# Nanobody variants at a helical face of an AbiV family protein

The surface covered by the nanobody was a helical face of an AbiV family abortive infection protein from Bacillales, where aliphatic and aromatic side chains lay among charged ones. All structures and binding effects described here were computed, not measured.

Target sequence: MDTKIVYRTDELENAIDYLEQAACYYVDSHSKHRFKWLMIALHGALYGFGVLAIKGSNASATVYKPINSKRLRGLREQVAKYHNESDERYIDMFIQPEHGKLLAIYDVLDKCQDESYMIRFVNSKVLVITEDQRTAIGKMIEFRNQFAHFKPSLYAITGDYNKDIVIPVIKVISELALESNNVMYYEVEQKDRVEKAFYKILKHE

Starting nanobody (VHH) sequence: QLQLVESGGGLVQAGGSMRLSCAASRNIPLEVMGWHRQAPGKQRELVAEIISPSTYYADSVKGRFTISRDNTKNTVYLQMNSLKVEDTAVYYCAAGSLRHFKEYWGQGTQVTVSS

Predicted starting complex, target first:
């Protein structure tokens, strides 16, 4: 059997790709569905860079919600049966944070504004969100959720959504990605791609 | 507010050389620095730009102009050789902070190339 890797990615590559897609749709002024894909891409980029910024040495626990008690009881029963084990301390050794649910975007952003998660190095900075940015993020999340959940509706968007939604969200992403000093770039090329994505958006206006 | 201050402009004969300088008033990270120009009655155009390690040159100046920067001083330079009358313009320094998503412009310096 031929076991060829046909697709490879990780959290950093996924966040960069969302940002690059946001830049591509931003400069594509004539795309019929430009607004939709911008909301999706901005949401993915904001979430991804938020997660990357809050991760520490125990990254898995940081980005998961606590496992609720019903789920935990079910997991303990499965582990006990599989390992033929009755000691709860040993059973709990097999229960991992990844058995929980991922943080929602608002929970990630709350952690991005929290010193206990964001102040890890001498030059680290917490995210600061202005009122206009908070409003823009809220609108972006609302539209992304409507598109992602196939809400049956007619959508008509008026006004300057670049000014009111897109640019304020981009500024938050750029602070996380470039100013916070909490996102780790392992290759020069990765940071170059992030910078070029922001450059494309900045110069288009 | 960050200020960009150009220097080095003036009058030069065709075939001559001139070096423009532009310094930022504060030492903040500027990922993009470059030069634009606007000739009388024409639209402003990008001449040369650095977003390290990449450089860009307009076709009309390739091989004649060289852009460089000193990151320790937040200063960008434009070395202009083999100047032509059509290079006559006001030259503007521009810089961008990608991390703050902000663009800055200088007030411009006149370059006049006489035949």
């Amino acid at each position: 059997m031929d076991t060829k890797i046909v697709y490879r990615t990780d959290e950093l590559e996924n966040a960069i790709d969302y940002l690059e897609q946001a830049a591509c749709y931003y400069v594509d002024s004539h795309s019929k569905h430009r607004f939709k894909w911008l909301m999706i891409a901005l949401h993915g980029a904001l979430y991804g860079f938020g997660v990357l910024a809050i991760k520490g040495s125990n990254a898995s626990a940081t980005v998961y919600k606590p496992i609720n008690s019903k789920r935990l009881r079910g997991l303990r029963e499965q582990v006990a049966k599989y390992h033929n084990e009755s000691d709860e301390r040993y059973i709990d050794m097999f229960i991992q944070p990844e058995h929980g649910k991922l943080l929602a975007i608002y929970d990630v952003l709350d952690k991005c504004q929290d010193e206990s998660y964001m102040i890890r190095f001498v030059n680290s900075k917490v995210l600061v969100i202005t009122e206009d940015q908070r409003t823009a993020i809220g609108k972006m999340i609302e539209f992304r959720n409507q598109f992602a959940h196939f809400k049956p509706s007619l959508y008509a968007i008026t006004g300057d959504y670049n000014k009111d939604i897109v640019i304020p969200v981009i500024k938050v992403i750029s602070e996380l990605a470039l100013e916070s000093n909490n996102v780790m770039y392992y290759e020069v090329e990765q940071k170059d791609r992030v910078e070029k994505a922001f450059y494309k958006i900045l110069k288009h206006e | 507010q960050l200020q960009l201050v150009e220097s080095g402009g003036g009058l030069v004969q065709a075939g001559g050389s001139m070096r423009l300088s532009c310094a930022a008033s504060r030492n903040i990270p500027l990922e993009v620095m470059g030069w634009h120009r606007q000739a009388p009655g024409k639209q402003r155009e990008l001449v040369a730009e650095i977003i390290s390690p990449s450089t860009y040159y307009a076709d009309s100046v390739k091989g004649r102009f060289t852009i460089s920067r000193d990151n320790t001083k937040n200063t960008v330079y434009l070395q202009m050789n083999s100047l032509k009358v059509e290079d006559t313009a006001v030259y503007y320094c521009a810089a961008g902070s990608l991390r703050h998503f902000k663009e800055y412009w200088g007030q411009g310096t006149q370059v006049t190339v006489s035949s």

Residues were numbered sequentially along each chain, without an antibody numbering scheme. Each candidate was made from, and compared with, the best design so far, called the reference.

## CDR2 beside target Glu195 and Tyr199

The first candidate changed isoleucine 51 to leucine in CDR2, an edit best thought of as a predicted upgrade to binding. Both side chains packed against target Glu195 and Tyr199, so the contacts did not explain the gain. Leu51 was carried forward.

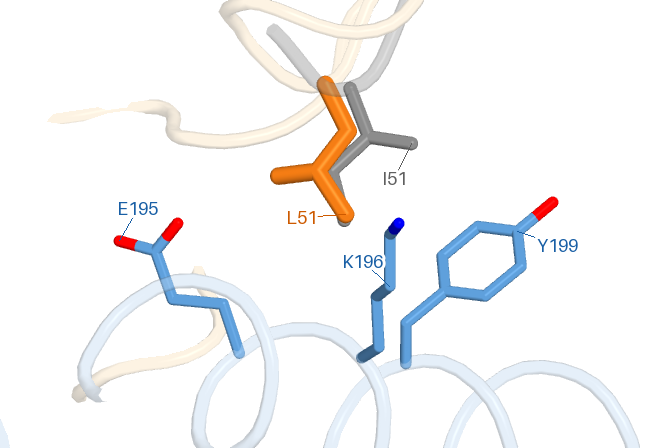
Isoleucine 51 to leucine, with the old side chain in gray, the new one in orange, and target Glu195, Lys196 and Tyr199 in blue. Here and below, any dashes link polar atoms that lie close in one sampled model; the description keeps to bonds found in a majority of the models.

Changing leucine 51 to aspartate seemed to diminish predicted affinity sharply. Leucine had rested against target Glu195 and Tyr199, whereas this candidate could not be placed reliably. A carboxylate probably both removed nonpolar contact and repelled Glu195. Leu51 stayed.

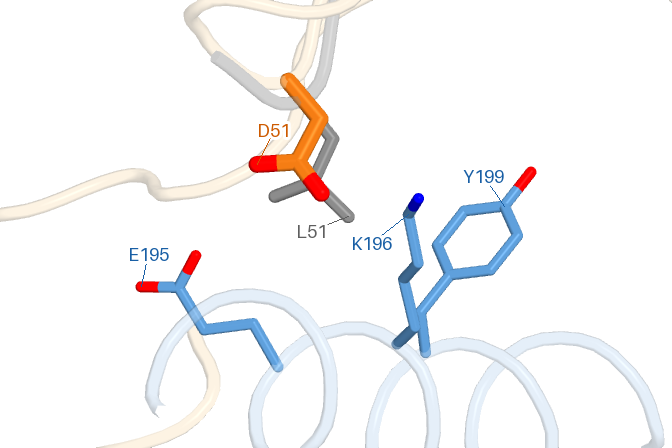
Leucine 51 to aspartate, overlaid on the reference pose beside target Glu195, Lys196 and Tyr199.

## The surface around target Leu202 and Lys203

The predicted effect of changing phenylalanine 101 to tyrosine in CDR3 was strongly detrimental. Phenylalanine had occupied a largely hydrophobic patch formed by target Ile167, Ile170, Lys171, Phe198, Ile201 and Leu202. Tyrosine gave no dependable binding arrangement, perhaps because its hydroxyl lacked room or a polar partner there. The edit was dropped.

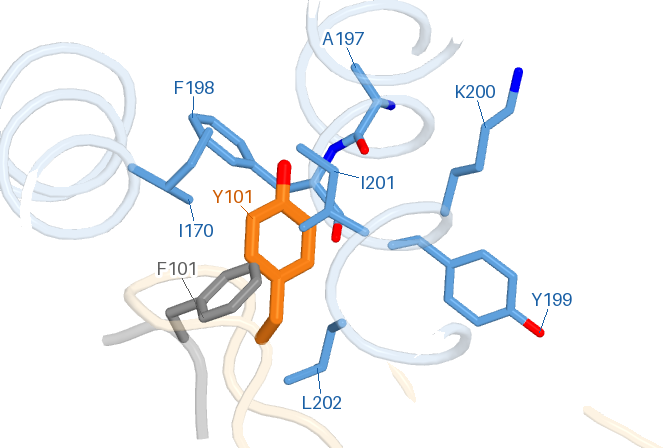
Phenylalanine 101 to tyrosine, overlaid on the reference pose near target Ile170, Phe198, Ile201 and Leu202.

Changing glutamate 49 to lysine in CDR2 amounted to a large downgrade in modelled binding. Glutamate had packed against and hydrogen-bonded to target Tyr199, and formed a salt bridge with Lys203. The candidate's position on the target was uncertain, but reversing the charge plausibly turned that attraction into repulsion. Glu49 was retained.

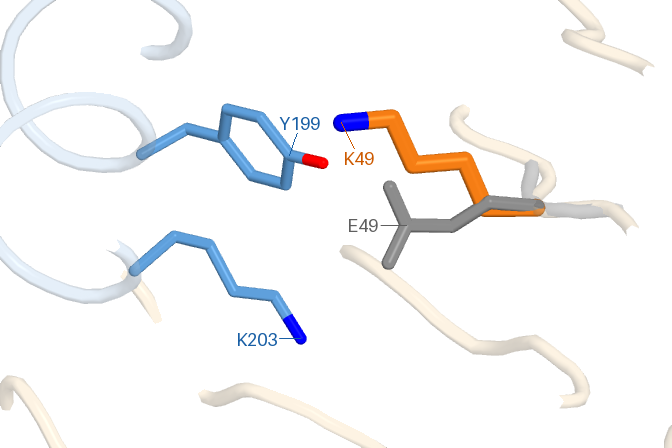
Glutamate 49 to lysine, superimposed on the reference pose with target Tyr199 and Lys203.

The CDR3 edit of glutamate 103 to leucine appeared to enhance computed affinity. Leucine kept the contact with target Leu202 but gave up the salt bridge to Lys203. Elsewhere, binder Ser54 gained a hydrogen bond to target Lys196, binder Glu49 lost its own bridge to Lys203, and binder Leu98 lost its packing on target Phe198. A nonpolar neighbor for Leu202 may have been worth more than the charge pairs, which often contribute little when exposed to water. This candidate became the reference.

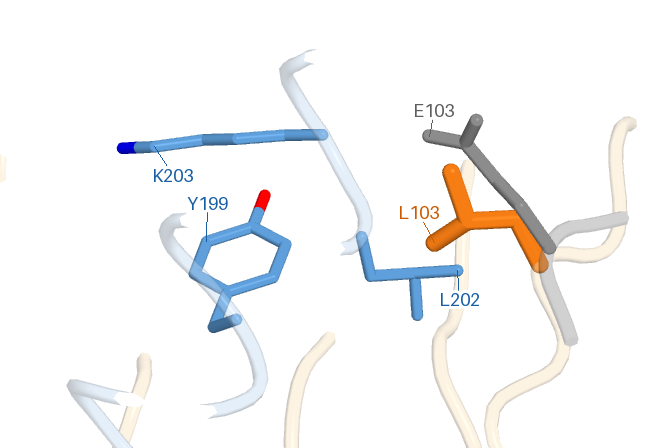
Glutamate 103 to leucine, with target Tyr199, Leu202 and Lys203.

The next candidate combined glycine 96 to alanine, phenylalanine 101 to leucine and lysine 102 to glutamate, all in CDR3. Their joint effect on predicted binding was favorable. Ala96 grazed target Tyr199 and Leu202, where glycine had made no steady contact. Leu101 covered the same patch as phenylalanine except for target Ile201, and residue 102 only brushed Leu202 before and after. Binder Leu98 regained target Phe198, while binder Arg99 no longer lay near the like charge of target Lys191. The loop may have settled more comfortably, although no single edit could be credited. All three were carried forward.

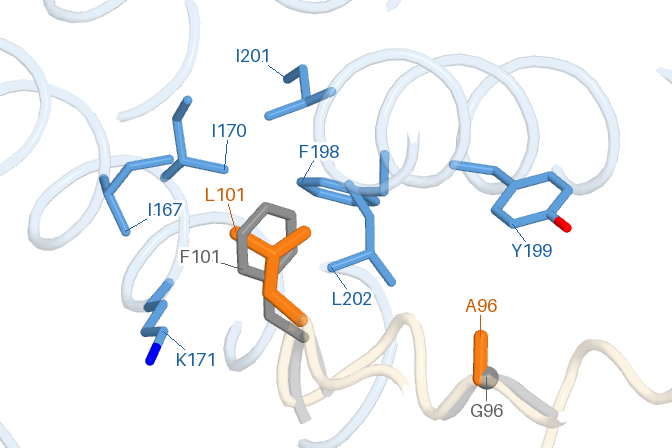
Phenylalanine 101 to leucine and glycine 96 to alanine, with target Ile167, Ile170, Phe198, Tyr199 and Leu202.

Changing leucine 103 to tryptophan counted as a predicted downgrade. The larger ring reached target Tyr199 as well as Leu202, and binder Leu51 also picked up Tyr199. However, binder Pro53 lost target Val188, and binder Arg99 again approached target Lys191. The bulk may have shifted the nanobody unfavorably, and Leu103 remained.

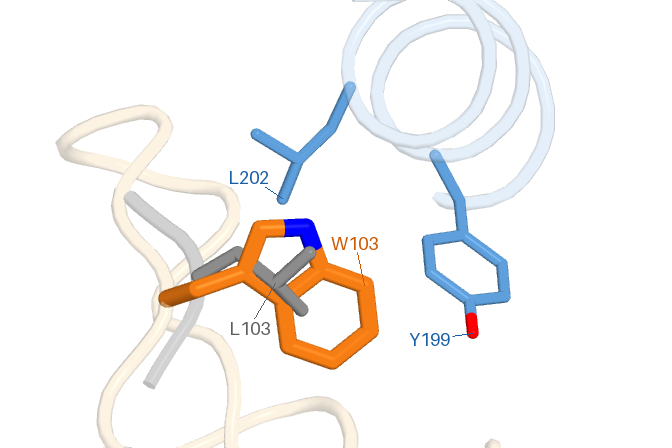
Leucine 103 to tryptophan, beside target Tyr199 and Leu202.

## CDR2 and CDR3 along the helix bearing target Tyr199

The computed effect of changing glutamate 49 to phenylalanine was severely detrimental. Glutamate had offered target Tyr199 both packing and a hydrogen bond, and the candidate yielded no trustworthy complex. A bulky, wholly nonpolar ring was probably a poor match for this partly polar site. The reference kept Glu49.

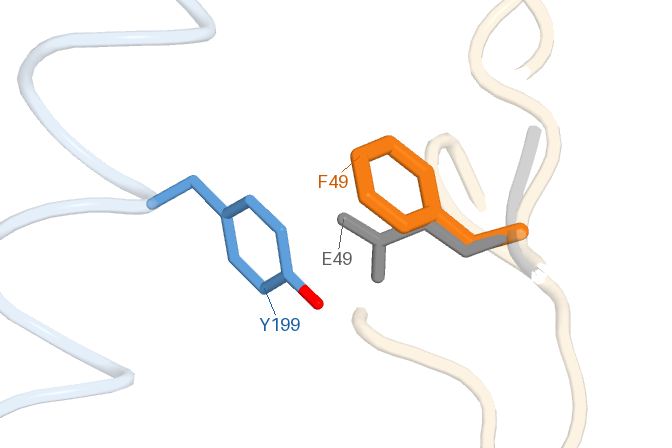
Glutamate 49 to phenylalanine, overlaid on the reference pose next to target Tyr199.

Changing serine 52 to aspartate in CDR2 seemed to leave predicted affinity intact. Either residue made only glancing contact with target Asp192 and Glu195, so the added charge was presumably too peripheral to matter. The edit was not adopted.

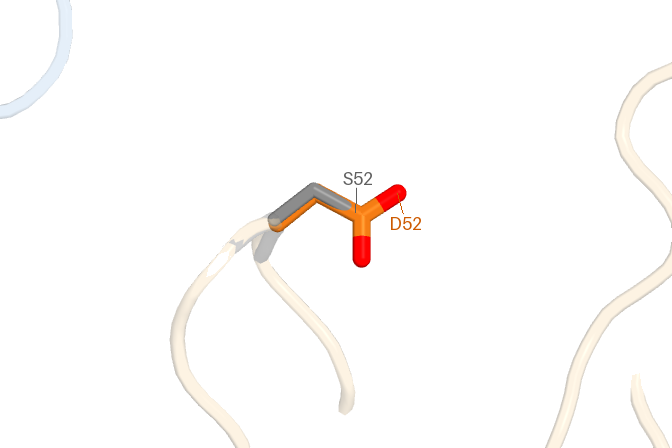
Serine 52 to aspartate, with no target residue near enough to be drawn.

Together, glutamate 49 to tyrosine, alanine 96 to methionine and leucine 103 to isoleucine were a downgrade to modelled binding. Tyr49 still lay against target Tyr199 but made no hydrogen bond. Met96 packed on target Tyr199 and Leu202, which alanine had only grazed, and Ile103 kept Leu202. Binder His100 gained contact with target Glu179, while binder Pro53 lost target Val188. The missing hydrogen bond may have outweighed the added packing, but the edits could not be separated. None was kept.

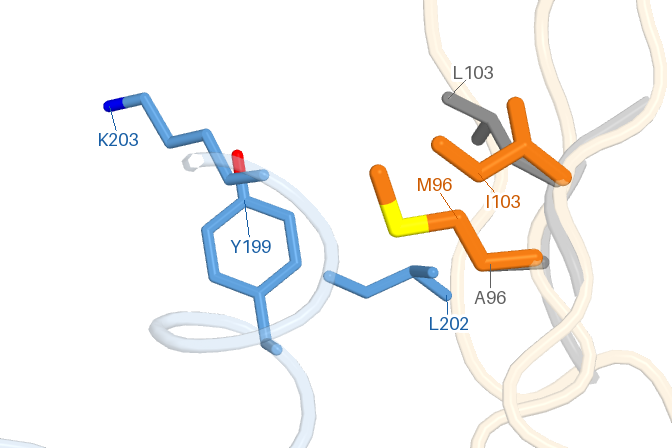
Alanine 96 to methionine and leucine 103 to isoleucine, with target Tyr199, Leu202 and Lys203.

## The region around target Phe198 and its charged neighbors

Changing leucine 101 to arginine appeared to diminish computed affinity greatly. Leucine had nestled among target Ile167, Ile170, Lys171, Phe198 and Leu202, and no convincing placement emerged with arginine. Burying a long, positive side chain in this patch, near Lys171, was probably costly. Leu101 stayed.

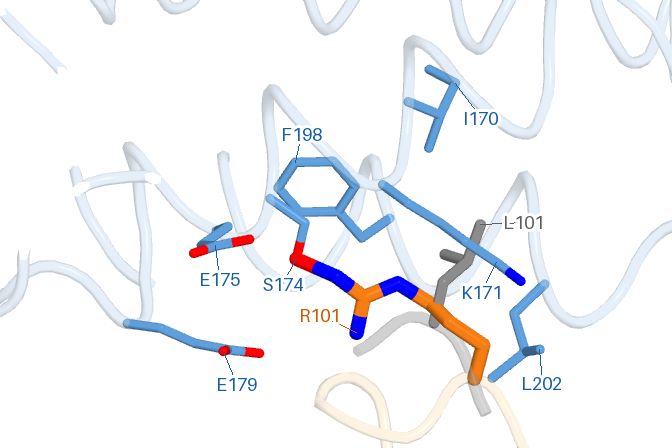
Leucine 101 to arginine, superimposed on the reference pose with target Ile170, Lys171, Phe198 and Leu202.

The predicted effect of changing leucine 98 to valine in CDR3 was detrimental. Valine touched the same target residues, Glu195, Phe198 and Tyr199, but binder Leu101 lost target Ile167 as binder Ala96 settled against Tyr199. The shorter, beta-branched side chain may have filled the site less well and displaced the loop. Leu98 was retained.

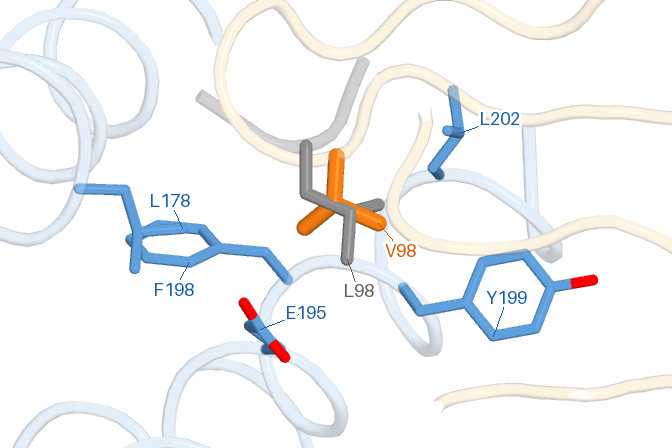
Leucine 98 to valine, among target Leu178, Glu195, Phe198, Tyr199 and Leu202.

Another candidate combined glutamate 31 to aspartate in CDR1, serine 54 to arginine in CDR2 and arginine 99 to isoleucine in CDR3. It represented a large predicted downgrade. Residue 31 stayed near the like charge of target Glu195. Serine had only skimmed target Asp192 and Lys196, whereas Arg54 formed a salt bridge with the former and approached the positive charge of the latter. Ile99 preserved the backbone hydrogen bond to target Ser174 and the packing on Leu178 and Glu179, but lost the salt bridge to Glu179. That loss and the new repulsion were both possible causes. The reference was unchanged.

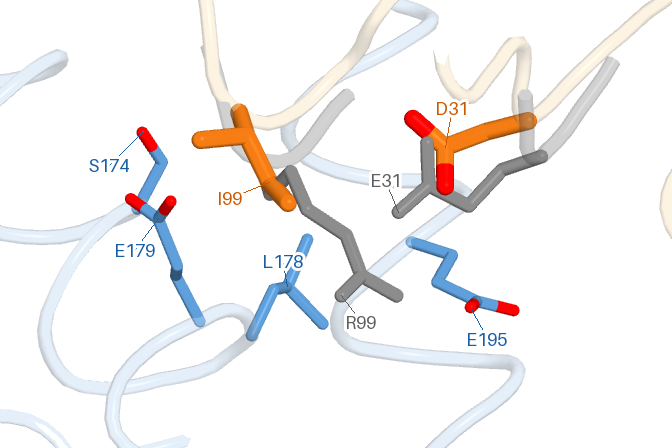
Arginine 99 to isoleucine and glutamate 31 to aspartate, with target Ser174, Leu178, Glu179 and Glu195.

Combining glutamate 31 to asparagine, serine 54 to arginine and leucine 98 to phenylalanine seemed to lower modelled affinity steeply. Asn31 removed the like-charge pairing with target Glu195 but made no steady contact, and Arg54 again paired with target Asp192 close to Lys196. Phe98 added target Leu178 and Leu202 to leucine's contacts. Meanwhile, binder Arg99 lost its packing on Leu178 and gained a salt bridge to target Glu175, and binder Leu101 lost target Phe198. The ring may have crowded its neighbors, although Arg54, shared with the previous candidate, could also have contributed. These edits were dropped.

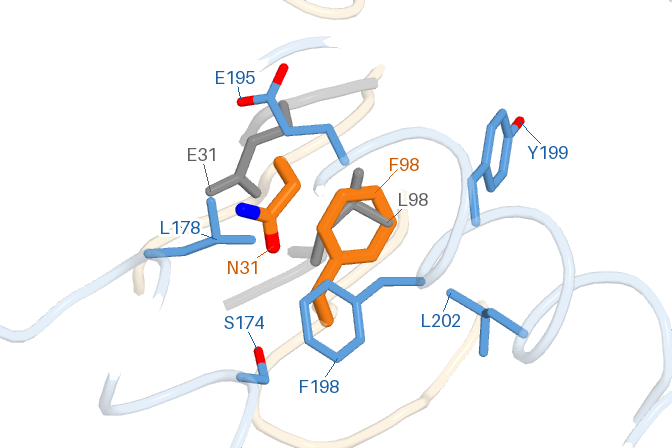
Leucine 98 to phenylalanine and glutamate 31 to asparagine, with target Leu178, Glu195, Phe198, Tyr199 and Leu202.

The effect of changing leucine 98 to aspartate on predicted binding was highly detrimental. Leucine had sat against target Glu195, Phe198 and Tyr199, while the aspartate candidate had no well-defined bound position. A negative charge between aromatic rings and a glutamate was probably unfavorable. Leu98 remained.

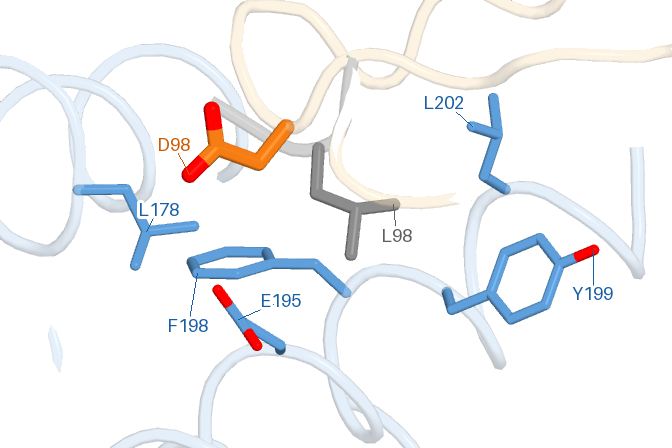
Leucine 98 to aspartate, overlaid on the reference pose with target Glu195, Phe198 and Tyr199.

## The whole interface

The best design carried isoleucine 51 to leucine, glycine 96 to alanine, phenylalanine 101 to leucine, lysine 102 to glutamate and glutamate 103 to leucine. Its predicted binding was far better than that of the starting nanobody, and its interface was modelled with confidence.

Final sequence: QLQLVESGGGLVQAGGSMRLSCAASRNIPLEVMGWHRQAPGKQRELVAEILSPSTYYADSVKGRFTISRDNTKNTVYLQMNSLKVEDTAVYYCAAASLRHLELYWGQGTQVTVSS

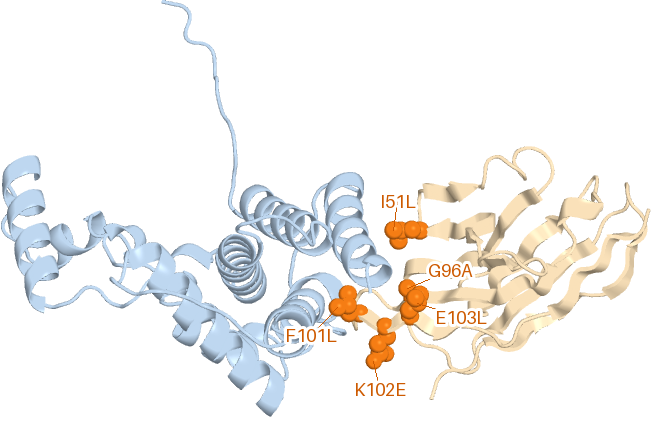
The final complex, with the target in pale blue, the binder in pale orange and the side chains that differ from the start as orange spheres.

The predictions favored medium-sized nonpolar side chains at four binder positions: Leu101 in the patch around target Ile170 and Phe198, Leu98 against Phe198 and Tyr199, Leu103 on Leu202, and Leu51 alongside Glu195. Binder Val32 and Pro53, neither of them varied, added packing on target Tyr199 and Val188, respectively. Among polar contacts, the predictions favored keeping binder Glu49 as a hydrogen-bond partner for target Tyr199. Less certainly, they favored binder Arg99 opposite target Glu179.

They argued against aspartate at binder positions 51 and 98, tyrosine or arginine at 101, and lysine or phenylalanine at 49. Arg54 was suspect, though never tested alone. Fit appeared to matter as well as hydrophobicity, since valine at 98 and tryptophan at 103 both ranked below leucine.